# A nanobody against a STAS domain protein

The surface covered by this nanobody lay where a strand of the target ran beside a helix. The strand offered backbone groups for hydrogen bonding, while the surrounding side chains mixed hydrophobic patches with both kinds of charge. The target was a STAS domain-containing protein from Wolinella succinogenes. All structures were predicted, and every binding outcome was computed from them rather than measured.

Target sequence: MFVFIPSKTKGKKVMEIELTRRGSDVLAEISGVIKGNVDSEKFKKAIDECGEITRLEIIIKESFSITSTIIGYLNKKSAIKKVRVLLSIRDKRLYDLLDELNLLESFNVTLIQ

Starting nanobody: EVQLVESGGGLVQTGGSLRLSCTASGSLSIFESMGWYRQVPGTQYELVAGILEDGVKIYEDSVKGRFTISRDNAKNTLYLQMNSLKPEDTGMYYCAGRFKETGKKSWGQGTQVTVSS

This is the structural model for those sequences.
């Protein structure tokens, strides 16, 4: 007898952020899934705490989604505040979403393994 | 008016460890963020590690992987575990907390860390 286990996405992971600073360069490592307003506010507050930033690198380790609030925040950083934004994505679904939104060049997006 | 008191500094050899403590005279919940700063030779302070109210941690690149910030809200204490110490980690280490209501910082008086080769 075998047990049929339906194909299912992994259980929900709470978004976590860890920041590393070197002068005005900031690396944000994001684990878990980016889903809603709480996650967006957590991200914005964490980056704002770093003060003036000239280069913001973001590694999204596993999320397949991102909020329009975070996209808007990153657009403001890049276009208005002249922050160089670099975004490294592991999940191809999120990479493809950003491609469909024409954001790959704006955020210097790299698909990583 | 909340006071912050650091302890745990001292003299240690390269590769050694120290644990810094910063005890507040009141609840840590009044702070939106807390952190450890060290005085760079000359006049400038640099953030070594920070922790936000929601638990987000921030590290200076030169200490990432070696230092760990944490807090114990029941003891009103912020910690810095410092491993694999190097001579360039030598300096005066200060605890600071930024108040939710005003955005201003309260500072401790500092604790000396000296790493010998």
């Amino acid at each position: 007898m075998f047990v049929f286990i339906p194909s299912k996405t992994k259980g929900k992971k709470v978004m976590e952020i860890e920041l590393t600073r070197r002068g005005s360069d900031v690396l944000a490592e994001i684990s878990g899934v980016i889903k809603g307003n709480v996650d967006s506010e957590k991200f914005k507050k964490a980056i704002d705490e770093c003060g003036e930033i000239t280069r913001l690198e973001i590694i999204i380790k596993e999320s397949f989604s991102i909020t329009s609030t975070i996209i808007g925040y990153l657009n403001k950083k890049s276009a208005i505040k002249k922050v160089r934004v670099l975004l490294s994505i592991r999940d191809k679904r999120l990479y493809d979403l950003l491609d469909e939104l024409n954001l790959l060049e704006s955020f210097n997006v790299t698909l990583i393994q | 008016e909340v006071q912050l008191v650091e302890s745990g500094g001292g003299l240690v050899q390269t590769g050694g460890s120290l644990r810094l403590s910063c005890t507040a005279s009141g609840s840590l919940s009044i702070f939106e963020s807390m952190g450890w700063y060290r005085q760079v030779p000359g006049t400038q302070y640099e953030l070594v590690a920070g922790i936000l109210e929601d638990g987000v941690k921030i590290y200076e690149d030169s200490v990432k992987g070696r230092f760990t910030i944490s807090r114990d809200n029941a003891k009103n204490t912020l910690y810095l575990q410092m491993n694999s110490l190097k001579p360039e980690d030598t300096g005066m280490y200060y605890c600071a907390g930024r108040f939710k209501e005003t955005g201003k910082k309260s500072w401790g008086q500092g604790t000396q860390v000296t790493v010998s080769s």

Numbering runs sequentially along each chain, without an antibody scheme. The target's strand spanned Ile17 to Arg22, and its helix presented Lys42, Lys45, Ala46 and Glu49. All replacements were in the binder, each round building on the running best.

## Round 1: I58D/Y59T

In CDR2, Ile58 rested against target Leu19, Arg21 and Glu49. Tyr59 lay on target Glu18 and paired its backbone with Leu19 and Arg21. In this binder, I58D/Y59T was predicted to reduce binding sharply. No reliable complex emerged, perhaps because a carboxylate suited the hydrophobic Leu19 poorly, although losing the ring could also have mattered.

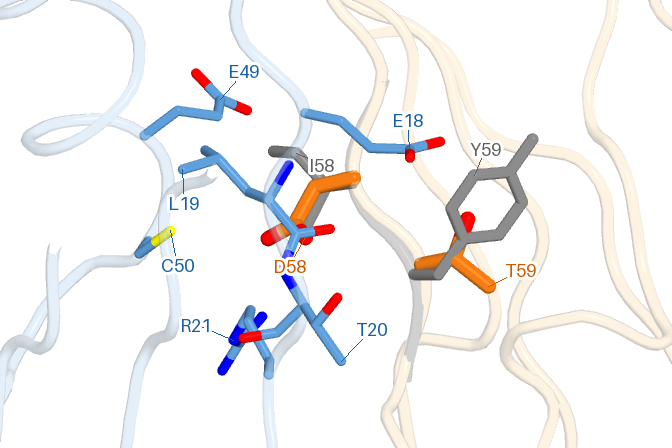
I58D/Y59T overlaid on the earlier pose, with old side chains gray, new ones orange and target residues, including Glu18, Leu19, Arg21 and Glu49, blue. Dashes in these pictures mark polar contacts in a single prediction; the discussion ignores those that don't recur across predictions.

## Round 2: S33R/Y59F

Ser33 in CDR1 hydrogen-bonded to target Glu49, and Tyr59 covered Glu18. The computed verdict on S33R/Y59F was inconsequential, and it was not kept. Arg33 formed a salt bridge with Glu49, while Phe59 preserved the packing and backbone bonds, suggesting that the tyrosine hydroxyl was dispensable.

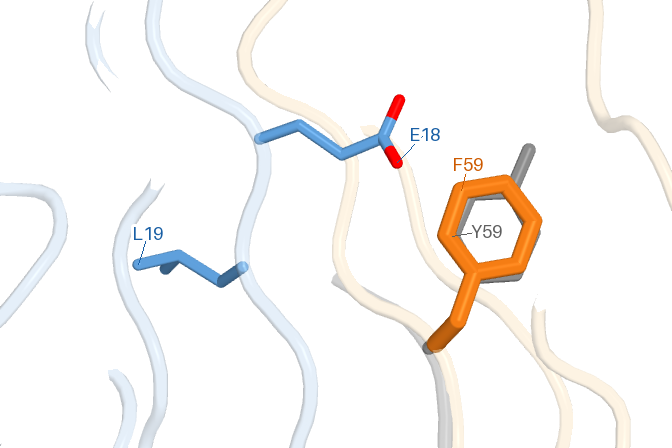
Y59F beside target Glu18 and Leu19.

## Round 3: V56I/R98D

Val56 sat among target Ile17, Leu19, Lys42 and Ala46, and Arg98 in CDR3 formed a salt bridge with Glu49. With V56I/R98D, predicted recognition deteriorated. Ile56 kept the same neighbors, but Asp98 made no lasting contact, so the lost charge pair was the likelier cause.

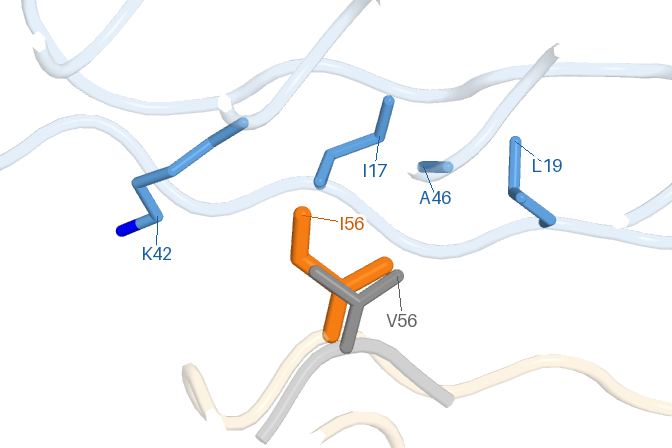
V56I among target Ile17, Leu19, Lys42 and Ala46.

## Round 4: L52V/Y59L

Leu52 leaned on target Ala46 and Glu49, and Tyr59 lay along the strand. Calculations indicated that L52V/Y59L strongly disfavored complex formation. The binding arrangement became uncertain. Both replacements were hydrophobic, so shape probably mattered at one site or both.

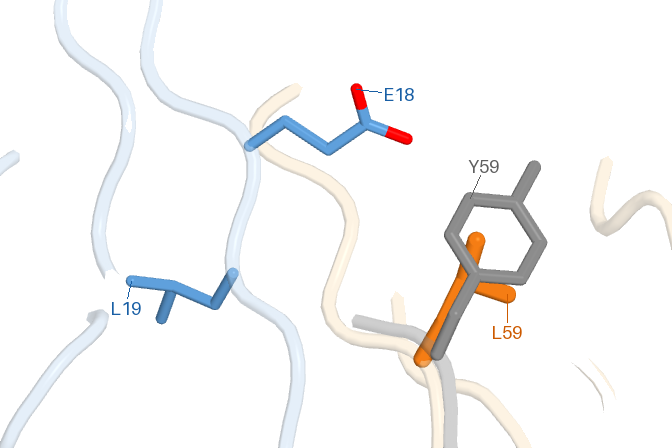
Y59L near target Glu18 and Leu19.

## Round 5: L52M/I58G/R98Y

Leu52, Ile58 and Arg98 all touched target Glu49, with Ile58 also reaching Leu19 and Arg21. L52M/I58G/R98Y greatly reduced predicted binding, leaving no trustworthy pose. Glycine removed a packing side chain and tyrosine removed a charge, but the effects could not be separated.

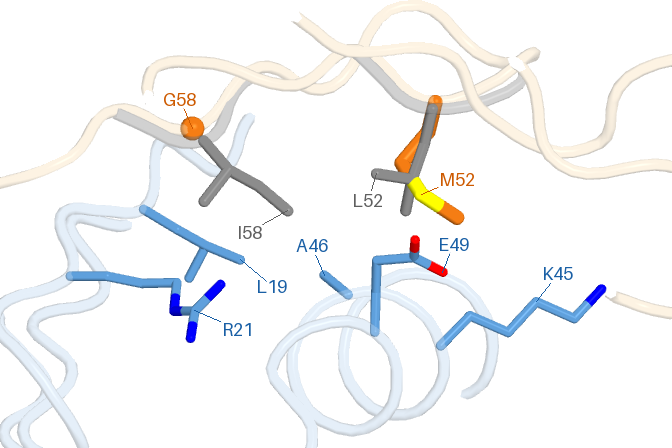
L52M/I58G overlaid on the earlier pose, near target Leu19, Arg21, Ala46 and Glu49.

## Round 6: L52K/D54W

Leu52 contacted target Ala46 and Glu49, while Asp54 lay against Lys42. The modelled verdict on L52K/D54W was detrimental. Trp54 spread over target Glu41, Lys42 and Lys45, and Lys52 paired with Glu49, but Arg98 lost its salt bridge there. The lysine may simply have displaced an existing partner.

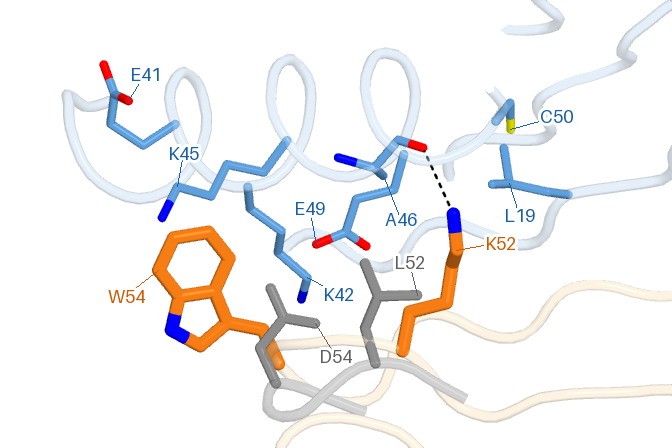
L52K/D54W facing target Glu41, Lys42, Lys45 and Glu49.

## Round 7: E53D/I58L

Glu53 in CDR2 had no persistent contact, whereas Ile58 touched target Leu19, Arg21 and Glu49. With E53D/I58L, recognition was expected to improve, and this became the running best. Asp53 gained a salt bridge with target Lys45, and Leu58 settled on Leu19, Thr20 and Arg21. The shorter acid may have placed its charge better, or leucine may have fitted the strand better.

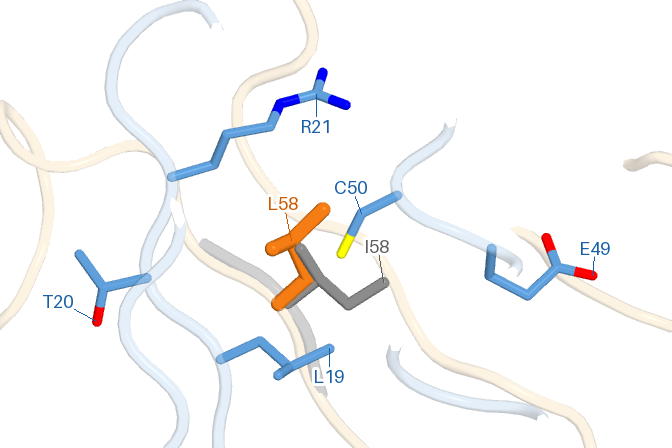
I58L beside target Leu19, Thr20, Arg21 and Glu49.

## Round 8: V56N/Y59L

Val56 nestled between the target's strand and helix, and Tyr59 covered Glu18. Calculations indicated that V56N/Y59L heavily disfavored the complex, and no dependable model resulted. Y59L was shared with round 4, casting suspicion on the missing ring without clearing asparagine.

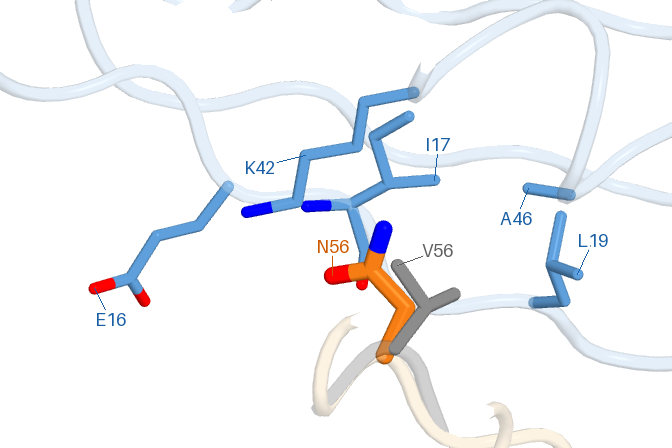
V56N overlaid on the earlier pose, near target Ile17, Leu19, Lys42 and Ala46.

## Round 9: I30V/S33T/K57R

Ile30 in CDR1 made no stable contact, Ser33 now only grazed target Glu49, and Lys57 bonded to Leu19 backbone to backbone. I30V/S33T/K57R boosted predicted binding and became the running best. The new residues behaved like the old, and framework Lys64 lost a salt bridge with target Glu18, so the contacts did not explain the gain.

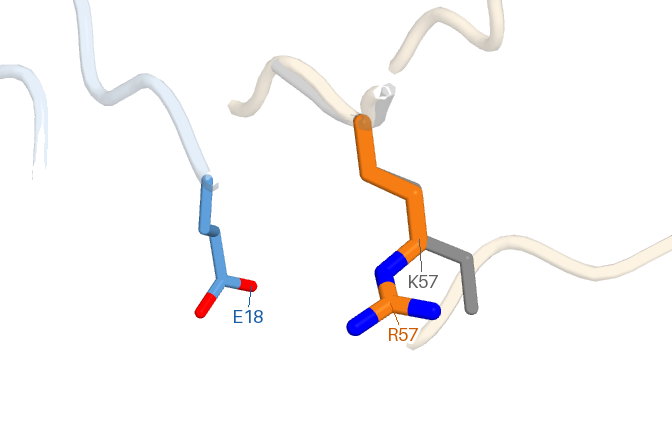
K57R near target Glu18.

## Round 10: E32D/E101S

Glu32 in CDR1 packed and formed a salt bridge with target Lys45, but also sat near the like-charged Glu49. Glu101 in CDR3 had no regular partner. The computed effect of E32D/E101S was inconsequential, so the running best stood. Neither new residue held a contact; losing an attraction and a repulsion together may have balanced out.

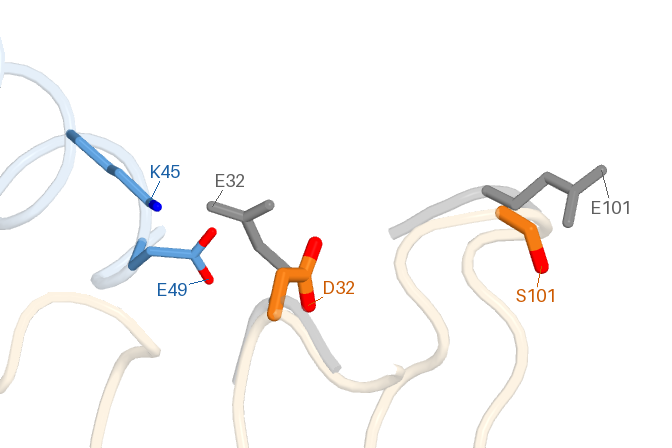
E32D/E101S with target Lys45 and Glu49.

## Round 11: Y59K/R98I

Tyr59 rested on target Glu18, and Arg98 paired with Glu49. With Y59K/R98I, predicted recognition deteriorated severely. Lys59 kept the backbone bonds and formed a salt bridge with Glu18, and binder Glu60 gained one with Arg21. However, Ile98 lost hold of the target, binder Glu32 left Lys45, and Leu58 left Thr20. The new charge pairs apparently could not make up for these losses and the missing ring.

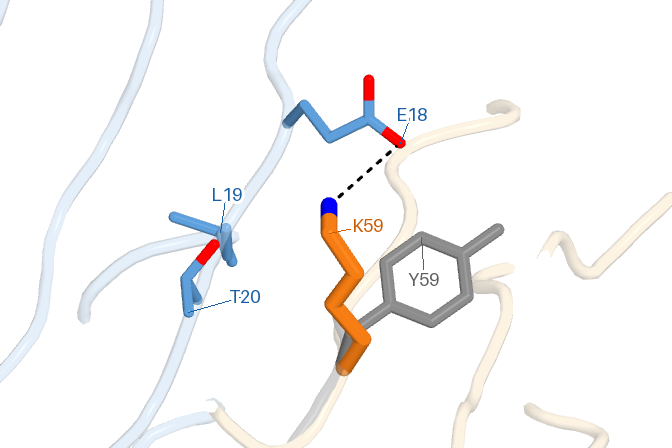
Y59K beside target Glu18, Leu19 and Thr20.

## Round 12: T33N/V56A

Thr33 brushed target Glu49, and Val56 contacted Ile17, Leu19, Lys42 and Ala46. Calculations indicated that T33N/V56A was about neutral, and it was not carried forward. Ala56 only skimmed Ile17 and Ala46, while binder Glu32 and Leu58 lost their contacts with Lys45 and Thr20, respectively. New bonds may have compensated: Asn33 to target Glu49, Arg57's backbone to Ile17, and Glu60 to Arg21.

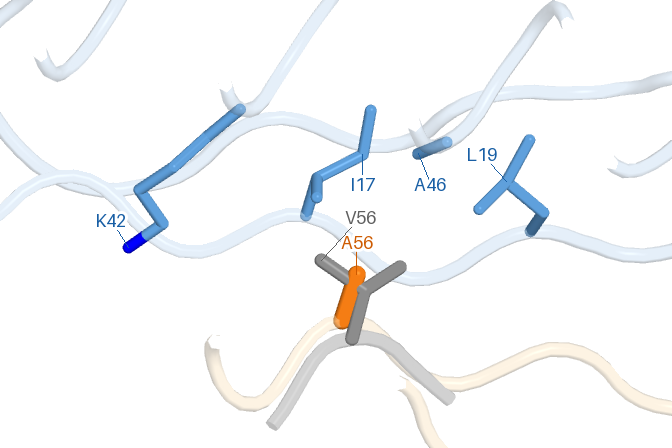
V56A among target Ile17, Leu19, Lys42 and Ala46.

## Round 13: T33L/V56T

Again, Thr33 lay at the fringe of target Glu49, and Val56 touched both strand and helix. T33L/V56T boosted predicted binding and became the running best. Leu33 remained peripheral, Thr56 packed only on Ile17 and Leu19, and Leu58 left Thr20. As with alanine at 56, Arg57 gained a backbone bond to target Ile17. Easing away from the helix may have extended the strand pairing, though neither replacement was tested alone.

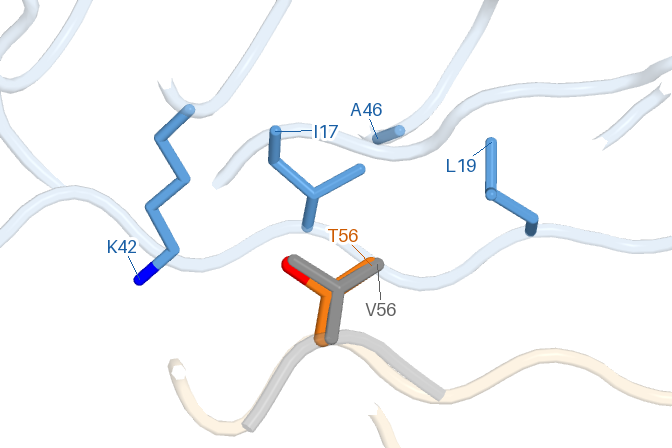
V56T among target Ile17, Leu19, Lys42 and Ala46.

## Round 14: L52Y/Y59G

Leu52 now lay against target Lys45 and Glu49, with Tyr59 still on Glu18. The predicted verdict on L52Y/Y59G was highly detrimental, with no credible docking. Tyrosine may have crowded the helix, while glycine removed the ring and could have loosened the paired backbone.

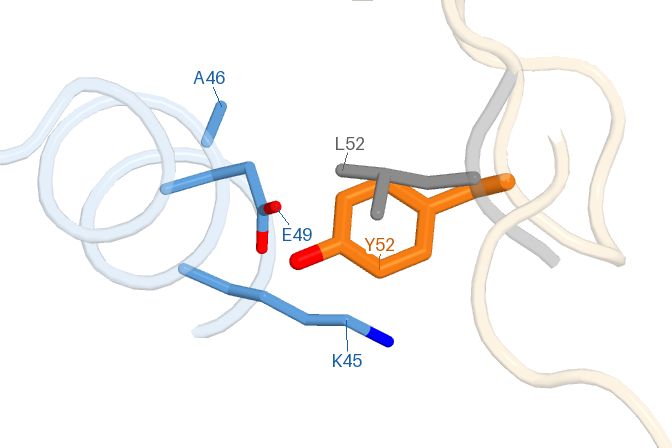
L52Y overlaid on the earlier pose, facing target Lys45, Ala46 and Glu49.

## Round 15: T56D/L58T

Thr56 touched target Ile17 and Leu19, and Leu58 also rested on Leu19. With T56D/L58T, modelled recognition deteriorated drastically, and the binder could not be placed reliably. A charge and a smaller polar group probably suited this hydrophobic patch poorly.

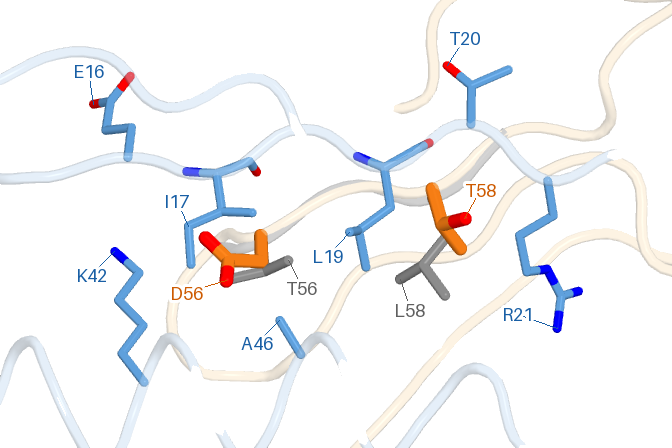
T56D/L58T overlaid on the earlier pose, near target Ile17, Leu19 and Arg21.

## Round 16: T56F/R98K

Thr56 sat against target Ile17 and Leu19, and Arg98 paired with Glu49. Calculations indicated that T56F/R98K strongly disfavored complex formation, giving no convincing arrangement. Phenylalanine may have been too bulky, or lysine unable to reproduce arginine's reach.

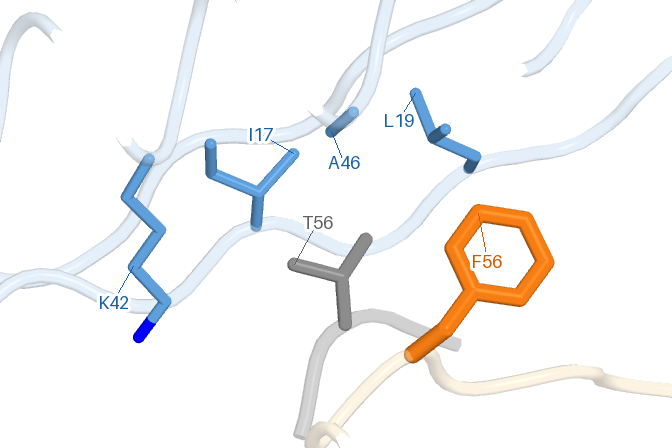
T56F overlaid on the earlier pose, near target Ile17, Leu19, Lys42 and Ala46.

## The resulting design

The overall best came from round 13 and carried I30V/S33L/E53D/V56T/K57R/I58L. Its interface was confidently modelled, and its predicted binding was far better than at the start.

Final nanobody: EVQLVESGGGLVQTGGSLRLSCTASGSLSVFELMGWYRQVPGTQYELVAGILDDGTRLYEDSVKGRFTISRDNAKNTLYLQMNSLKPEDTGMYYCAGRFKETGKKSWGQGTQVTVSS

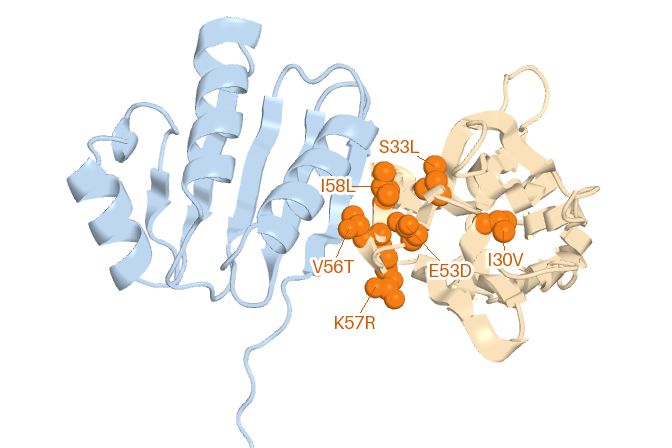
The final complex, with the target pale blue, the binder pale orange and side chains that differ from the start as orange spheres.

## What the predictions favored

Along the target's strand, the predictions favored backbone pairing from binder Arg57, Tyr59 and Asp61 to Ile17, Leu19 and Arg21. Side chains supported it: a compact, uncharged residue such as threonine at 56, leucine or isoleucine at 58, and an aromatic ring at 59. Framework Lys64, never varied, formed salt bridges with target Glu18 and Glu29.

On the helix, they favored leucine at binder position 52, acids at 53 and less critically 32 facing target Lys45, and arginine at 98 facing Glu49. Binder position 33 accepted varied chemistry.

The changes to avoid were acids or large rings at 56, small or polar residues at 58, nonaromatic residues at 59, and replacing Leu52 or Arg98. These remained inferences, since replacements always came in groups. Added salt bridges did not guarantee better predicted binding, particularly when established contacts were lost.